# Designing a minibinder against a Paracoccus AsnC family regulator

A phenylalanine sits near the end of the target's chain, offering a broad aromatic ring at the tip of a strand. The target is an AsnC family transcriptional regulator from Paracoccus, possibly just one domain of it. Every structure here is modeled, so read each effect on binding as a prediction rather than a measurement.

Target: MRPVFVQFRCAPGKTYEVADAIYDREVVSELYSTSGDYDLIAKIYIPEEEDVGRFLAERLFDIEGINRTLTTMTFKAY

Starting binder: HNGEEKEVTAVITITDDRAEPKLIRTFDFAVRLLERMSKETGADIIMQVEAFTVDGKPPDTPTITFIGKDQAQVDALAREARERVRAQ

That phenylalanine is target F75. The 88-residue binder lays its second strand alongside the target strand leading to F75, while its first helix covers the ring and reaches the target helix bearing V52 and G53. Each round mutates the incumbent, meaning the best design so far. Mutations always refer to the binder.

Round 1. Binder E35, on the first helix, forms a salt bridge with target R2 and rests against target F75, while P59 and R84 make no lasting contact. How does E35D/P59V/R84E affect the predicted favorability of binding? Result: It is essentially unaffected, and the starting design stays. The shorter D35 loses both contacts, hinting that they are dispensable here.

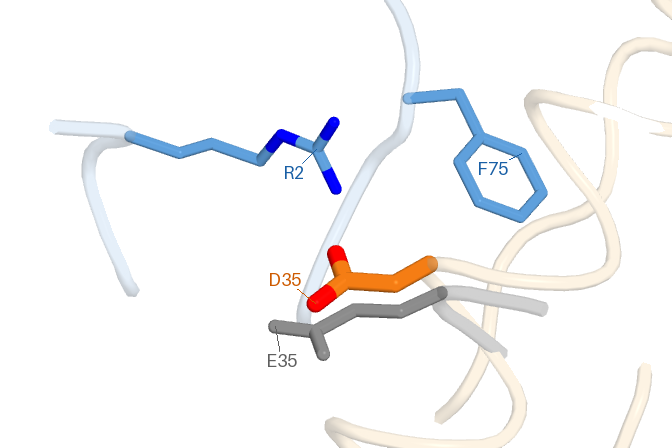
E35D beside target R2 and F75, with the old side chain gray, the new one orange and target residues blue. Here and below, any dashes link polar atoms that lie close in one sampled model; the text follows the consensus of the predictions, so the two can differ.

Round 2. On the binder's second strand, I45 grazes the target, M47 pairs backbones with target M73, and E50 hydrogen-bonds to target Y38 and salt-bridges to target R68. Suppose I45V/M47G/E50K were present. Would predicted binding be poorer? Result: Yes, poorer, and no reliable pose emerges. Glycine may loosen the strand, and lysine brings a positive charge to an arginine's neighborhood.

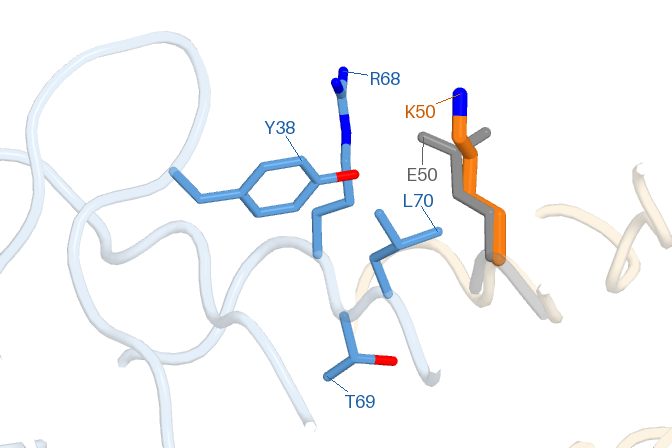
E50K with target Y38, R68, T69 and L70.

Round 3. At opposite ends of that strand, binder D44 leans on target K76 and binder F52 on target R68. P62, on the third strand, has no steady contact. Would D44S/F52R/P62Y be preferred over the incumbent? Result: Yes, it is predicted to bind far better and takes over. Yet S44 makes no lasting contact, and R52 and Y62 only brush the target. Elsewhere, binder D28 gains hydrogen bonds to the backbone of target V52 and G53. A better-seated helix could explain the gain, but no single mutation can be credited.

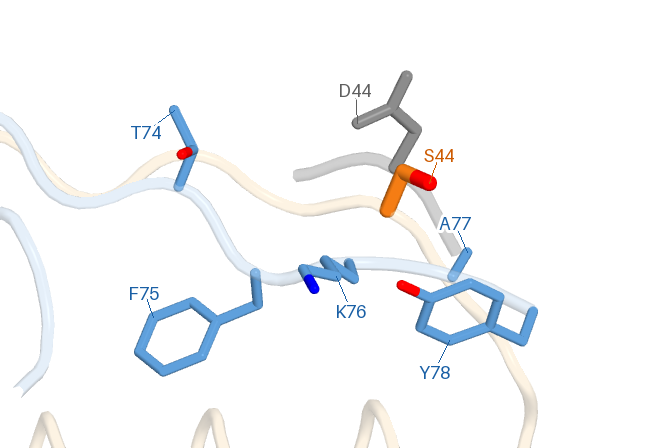
D44S with the target stretch from T74 to Y78.

Round 4. Binder I46 skims the target strand, V49 pairs backbones with target T71, and E50 holds target Y38 and R68. How does I46V/V49Y/E50P affect the predicted favorability of binding? Result: It goes down. V46 meets target T74 and Y49 keeps the pairing, but P50 trades its polar contacts for packing on target L70. Binder T53 also loses its backbone bond to target N67, so proline may be distorting the strand.

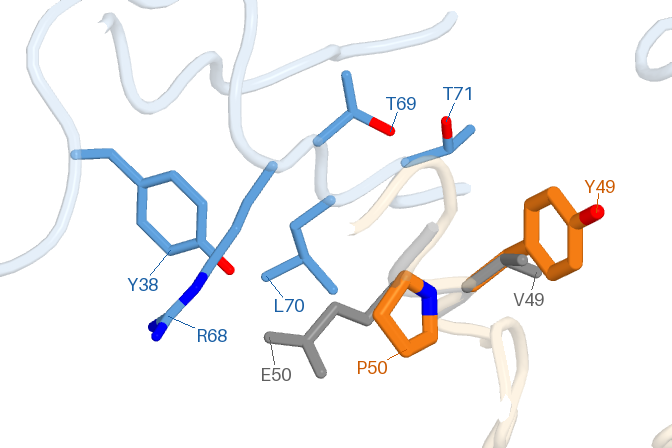
E50P and V49Y with target Y38 and R68 through T71.

Round 5. Binder E35 touches target R2 and F75, S38 just reaches F75, and S44 has no steady partner. Suppose E35L/S38L/S44G were present. Would predicted binding be poorer? Result: Yes, far poorer. L35 settles on target V52 and L38 on F75, but the salt bridge goes and binder D28 stops packing against target G53. The added hydrophobic bulk may nudge the helix out of place.

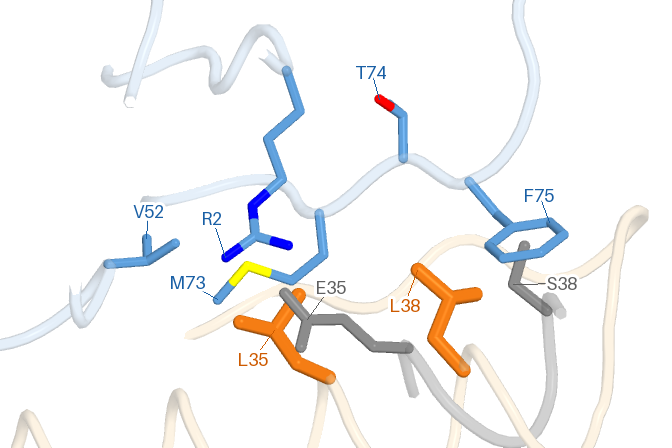
E35L and S38L near target R2, V52 and F75, with the old binder laid onto the new pose.

Round 6. On the binder helix, I24 covers target G53, R54 and A57, and F27 nestles against target V52, G53, L56 and T71. Binder K57 grazes target F61. Would I24L/F27Y/K57R be preferred over the incumbent? Result: No, the incumbent is predicted to bind far better. L24 loses A57, Y27 exchanges L56 and T71 for target M73, and binder D28 loses its backbone hydrogen bonds. Tyrosine's hydroxyl may fit poorly in this largely nonpolar patch.

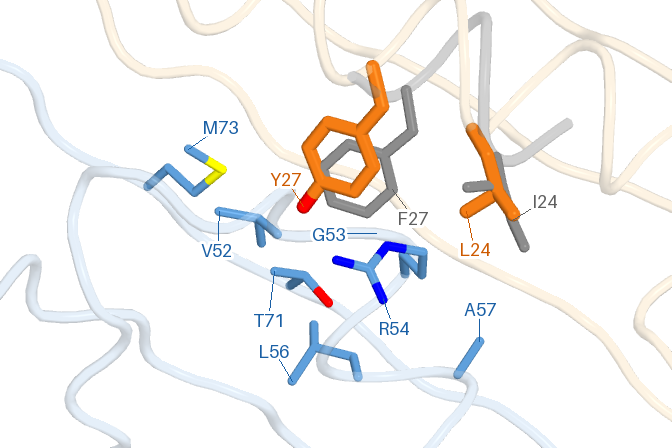
F27Y and I24L with target V52, G53, R54, L56, A57, T71 and M73.

Round 7. Binder F27 fills that same patch, L34 lies against target F75, and E35 pairs with target R2. How does F27V/L34F/E35R affect the predicted favorability of binding? Result: It is about the same, so the incumbent stays. V27 hardly reaches the target and R35 makes only glancing contacts, but F34 spreads across target M73, T74 and F75. Packing gained there may offset packing lost at position 27.

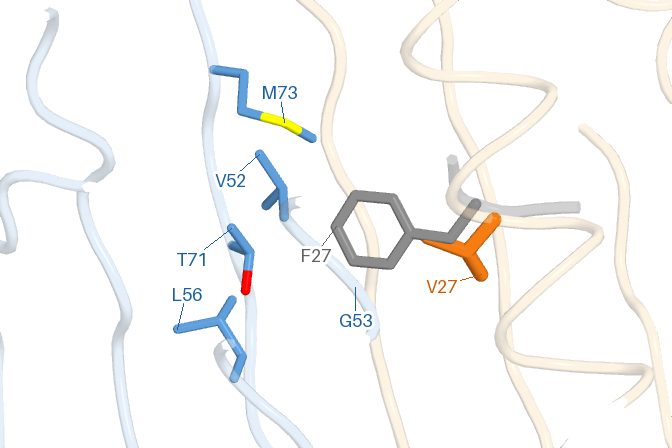
F27V with target V52, G53, L56, T71 and M73.

Round 8. Binder M47 and A51 pair backbones with target M73 and T69, while E50 engages target Y38 and R68. Suppose M47E/E50Q/A51P were present. Would predicted binding be poorer? Result: Yes, far poorer, with no trustworthy pose. Proline lacks the amide hydrogen used in strand pairing, glutamine cannot form a salt bridge, and glutamate replaces a nonpolar side chain. Any of these could contribute.

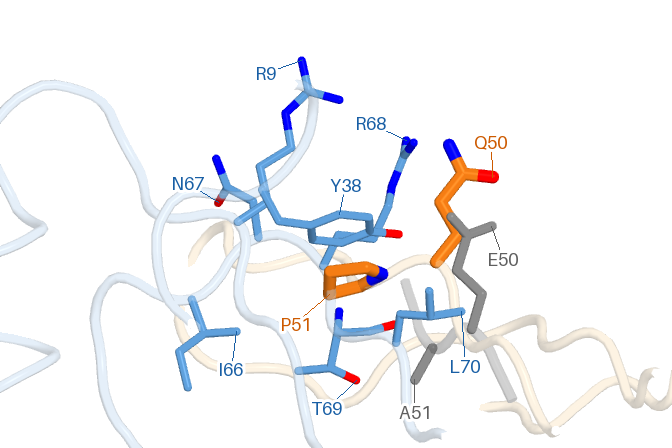
A51P and E50Q near target Y38, R68 and T69, with the variant laid onto the earlier design's pose.

Round 9. Binder V31 sits on target M73, E35 touches target R2 and F75, and I46 skims the target strand. Would V31F/E35W/I46V be preferred over the incumbent? Result: No, the incumbent is predicted to bind far better. F31 reaches target R2, V52, M73 and F75, W35 keeps F75 but gives up the salt bridge, and V46 meets target T74. The large rings may crowd the helix despite the extra contact.

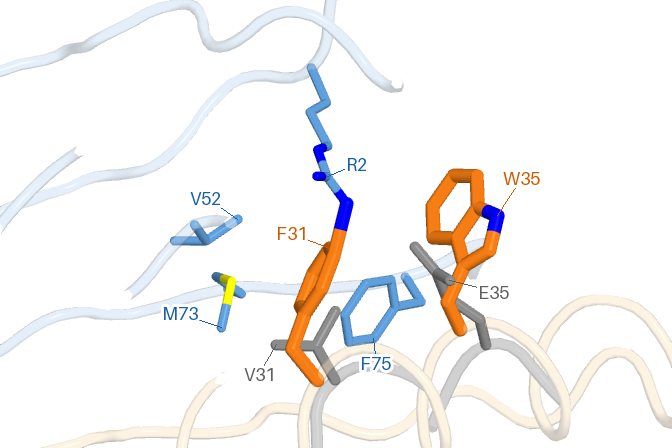
V31F and E35W with target R2, V52, M73 and F75.

Round 10. Binder E35 still touches target R2 and F75, P59 now rests on target F61, and Q71, on the second helix, has no steady contact. How does E35D/P59V/Q71R affect the predicted favorability of binding? Result: It goes up sharply, making this the new incumbent. D35 keeps both contacts, while V59 and R71 have no lasting ones. Binder V31 gains target F75, and binder R32 forms a salt bridge with target D51. Since E35D/P59V also appeared in round 1 without benefit, Q71R or the changed background may matter, but the contacts do not settle it.

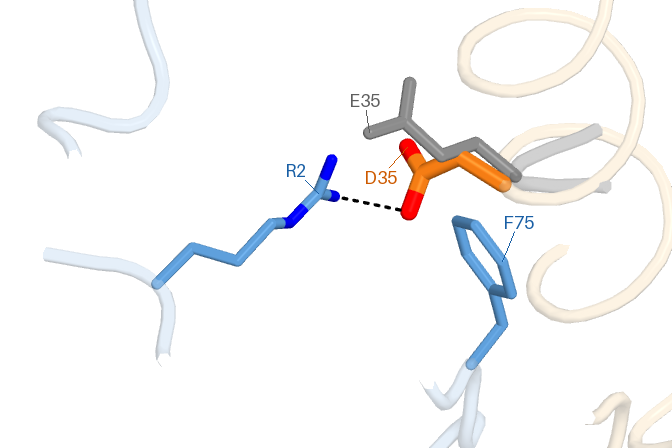
E35D with target R2 and F75.

Round 11. Binder F27 now packs against target V52, G53, T71 and M73, L34 against target F75, and E50 against target Y38 and R68. Suppose F27L/L34D/E50R were present. Would predicted binding be poorer? Result: Yes, far poorer, and the pose becomes uncertain. Plausibly, aspartate is a poor neighbor for the F75 ring, and the new arginine repels R68.

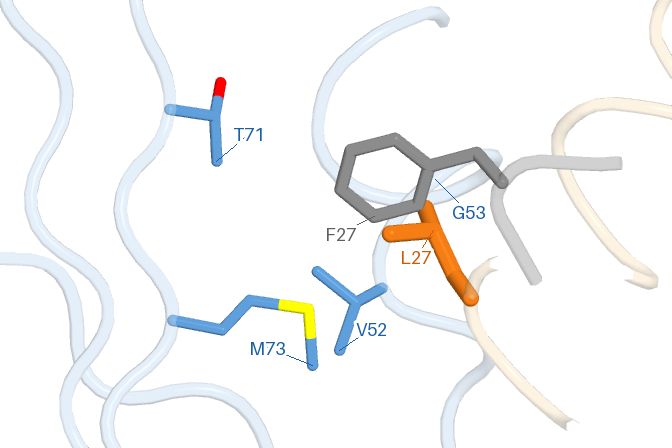
F27L with target V52, G53, T71 and M73.

Round 12. Binder F27 and L34 hold those same nonpolar contacts, and I46 lies on target T74. Would F27M/L34F/I46Q be preferred over the incumbent? Result: No, neither is predicted to bind better, and the incumbent stays. M27 retains target V52, G53 and T71, F34 keeps F75, and Q46 only brushes the strand. Methionine seems an adequate substitute for the ring, at least alongside F34.

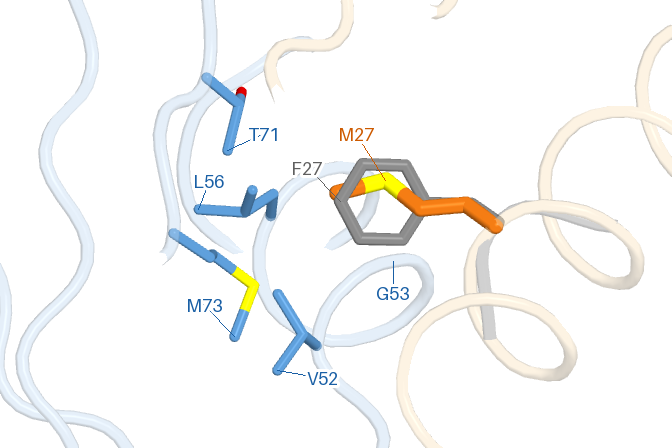
F27M with target V52, G53, L56, T71 and M73.

Round 13. Binder I45 now pairs backbones with target F75 and packs against it, while F27 and E50 keep their partners. How does F27Y/I45A/E50K affect the predicted favorability of binding? Result: It goes down. A45 preserves both interactions, but Y27 loses target V52 and T71, and K50 loses the bonds to target Y38 and R68. Both F27Y and E50K featured in earlier setbacks, making them the likelier causes.

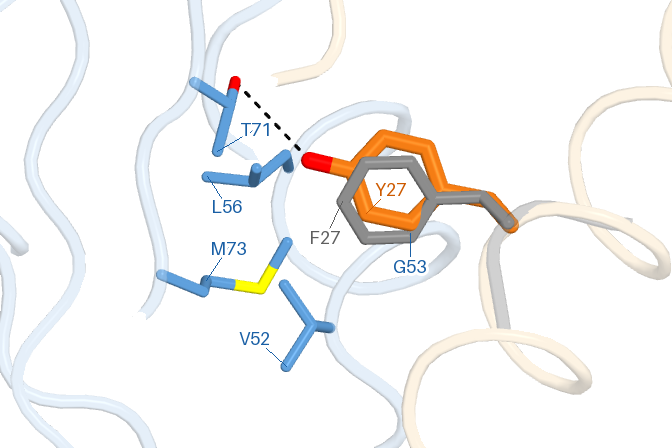
F27Y with target V52, G53, L56, T71 and M73.

Round 14. Binder D35 touches target R2 and F75, S44 grazes target F75 and K76, and R52 grazes target N67 and R68. Suppose D35E/S44D/R52F were present. Would predicted binding be poorer? Result: No, about as good as before, and the incumbent stays. E35 keeps the salt bridge, D44 remains peripheral, and F52 leans on R68. All three restore starting residues, suggesting that the earlier gains now rest on the mutations at 59, 62 and 71, which have little direct contact.

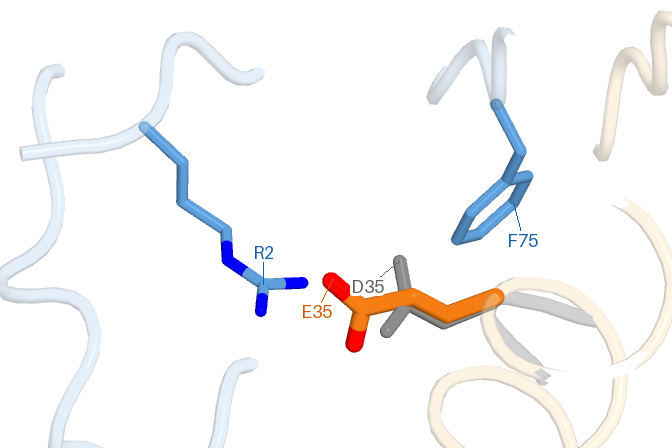
D35E with target R2 and F75.

Round 15. Binder D28 hydrogen-bonds to the backbone of target V52, G53 and R54, despite the like charge of target D51 nearby. Binder I46 touches target T74, and V49 pairs with target T71. Would D28E/I46Y/V49L be preferred over the incumbent? Result: No, the incumbent is predicted to bind far better. Y46 and L49 keep the old contacts, but E28 trades the backbone bonds for a salt bridge with R54. Aspartate is well suited to capping the exposed amides at the start of a helix, and glutamate is probably too long here.

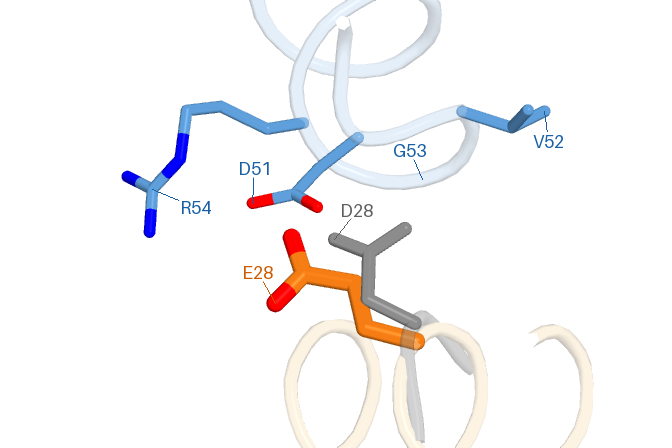
D28E with target D51, V52, G53 and R54.

Round 16. Binder L34 and D35 flank target F75, D35 also pairs with target R2, and A51 bonds to the backbone of target T69. How does L34I/D35S/A51R affect the predicted favorability of binding? Result: It is essentially unaffected, and the incumbent stays. I34 and S35 still touch F75, and R51 maintains the backbone bond, which needs no particular side chain. The R2 salt bridge again looks optional.

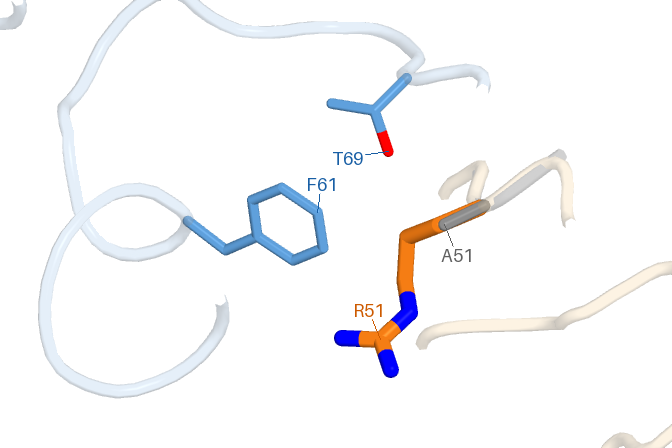
A51R with target F61 and T69.

Round 17. Binder L23 has no steady contact, I24 rests on target R54 and A57, and A43, in a loop, grazes target F75. Suppose L23N/I24V/A43V were present. Would predicted binding be poorer? Result: No, about as good as before, and the incumbent stays. V24 packs against target G53 and R54, while N23 and V43 remain marginal. These edges of the interface seem to accept modest changes.

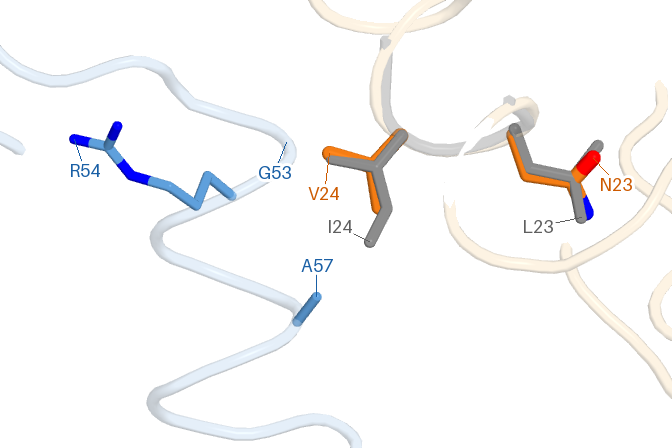
I24V and L23N with target G53, R54 and A57.

The best design is the one from round 10, carrying E35D/D44S/F52R/P59V/P62Y/Q71R. It has a confidently modeled interface and is predicted to bind far better than the start.

Final binder: HNGEEKEVTAVITITDDRAEPKLIRTFDFAVRLLDRMSKETGASIIMQVEARTVDGKPVDTYTITFIGKDRAQVDALAREARERVRAQ

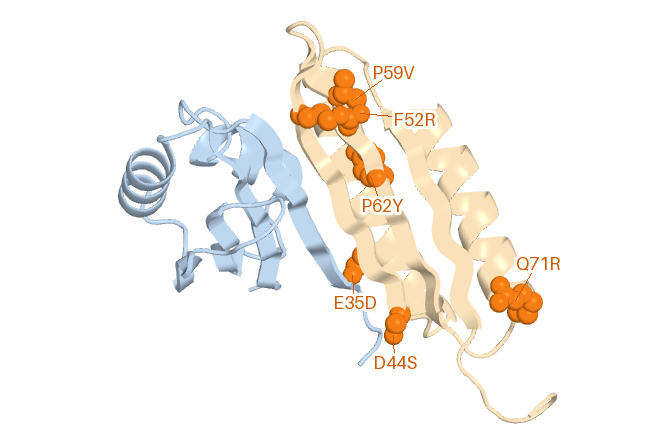
The final complex, with the target pale blue, the binder pale orange and side chains that differ from the start as orange spheres.

So what does this target want? Mutations came in groups, so lessons about single positions are inferences. The predictions favor an unbroken strand, with binder 45, 47, 49 and 51 pairing with the backbones of target F75, M73, T71 and T69. They favor glutamate at binder 50, facing target Y38 and R68: every variant that replaced it fared worse. On the helix, they favor a short aspartate at 28 to cap the target helix, with R32 available to pair with target D51.

The modeled packing works with isoleucine or valine at binder 24, phenylalanine at 27 (or methionine or valine alongside F34), valine at 31, and leucine, isoleucine or phenylalanine at 34 against target F75. Position 35 accepts a range of polar side chains. The predictions argue against proline or glycine within the pairing strand, a positive charge at 50, tyrosine at 27, a charge at 34, and added hydrophobic bulk at 31, 35 and 38.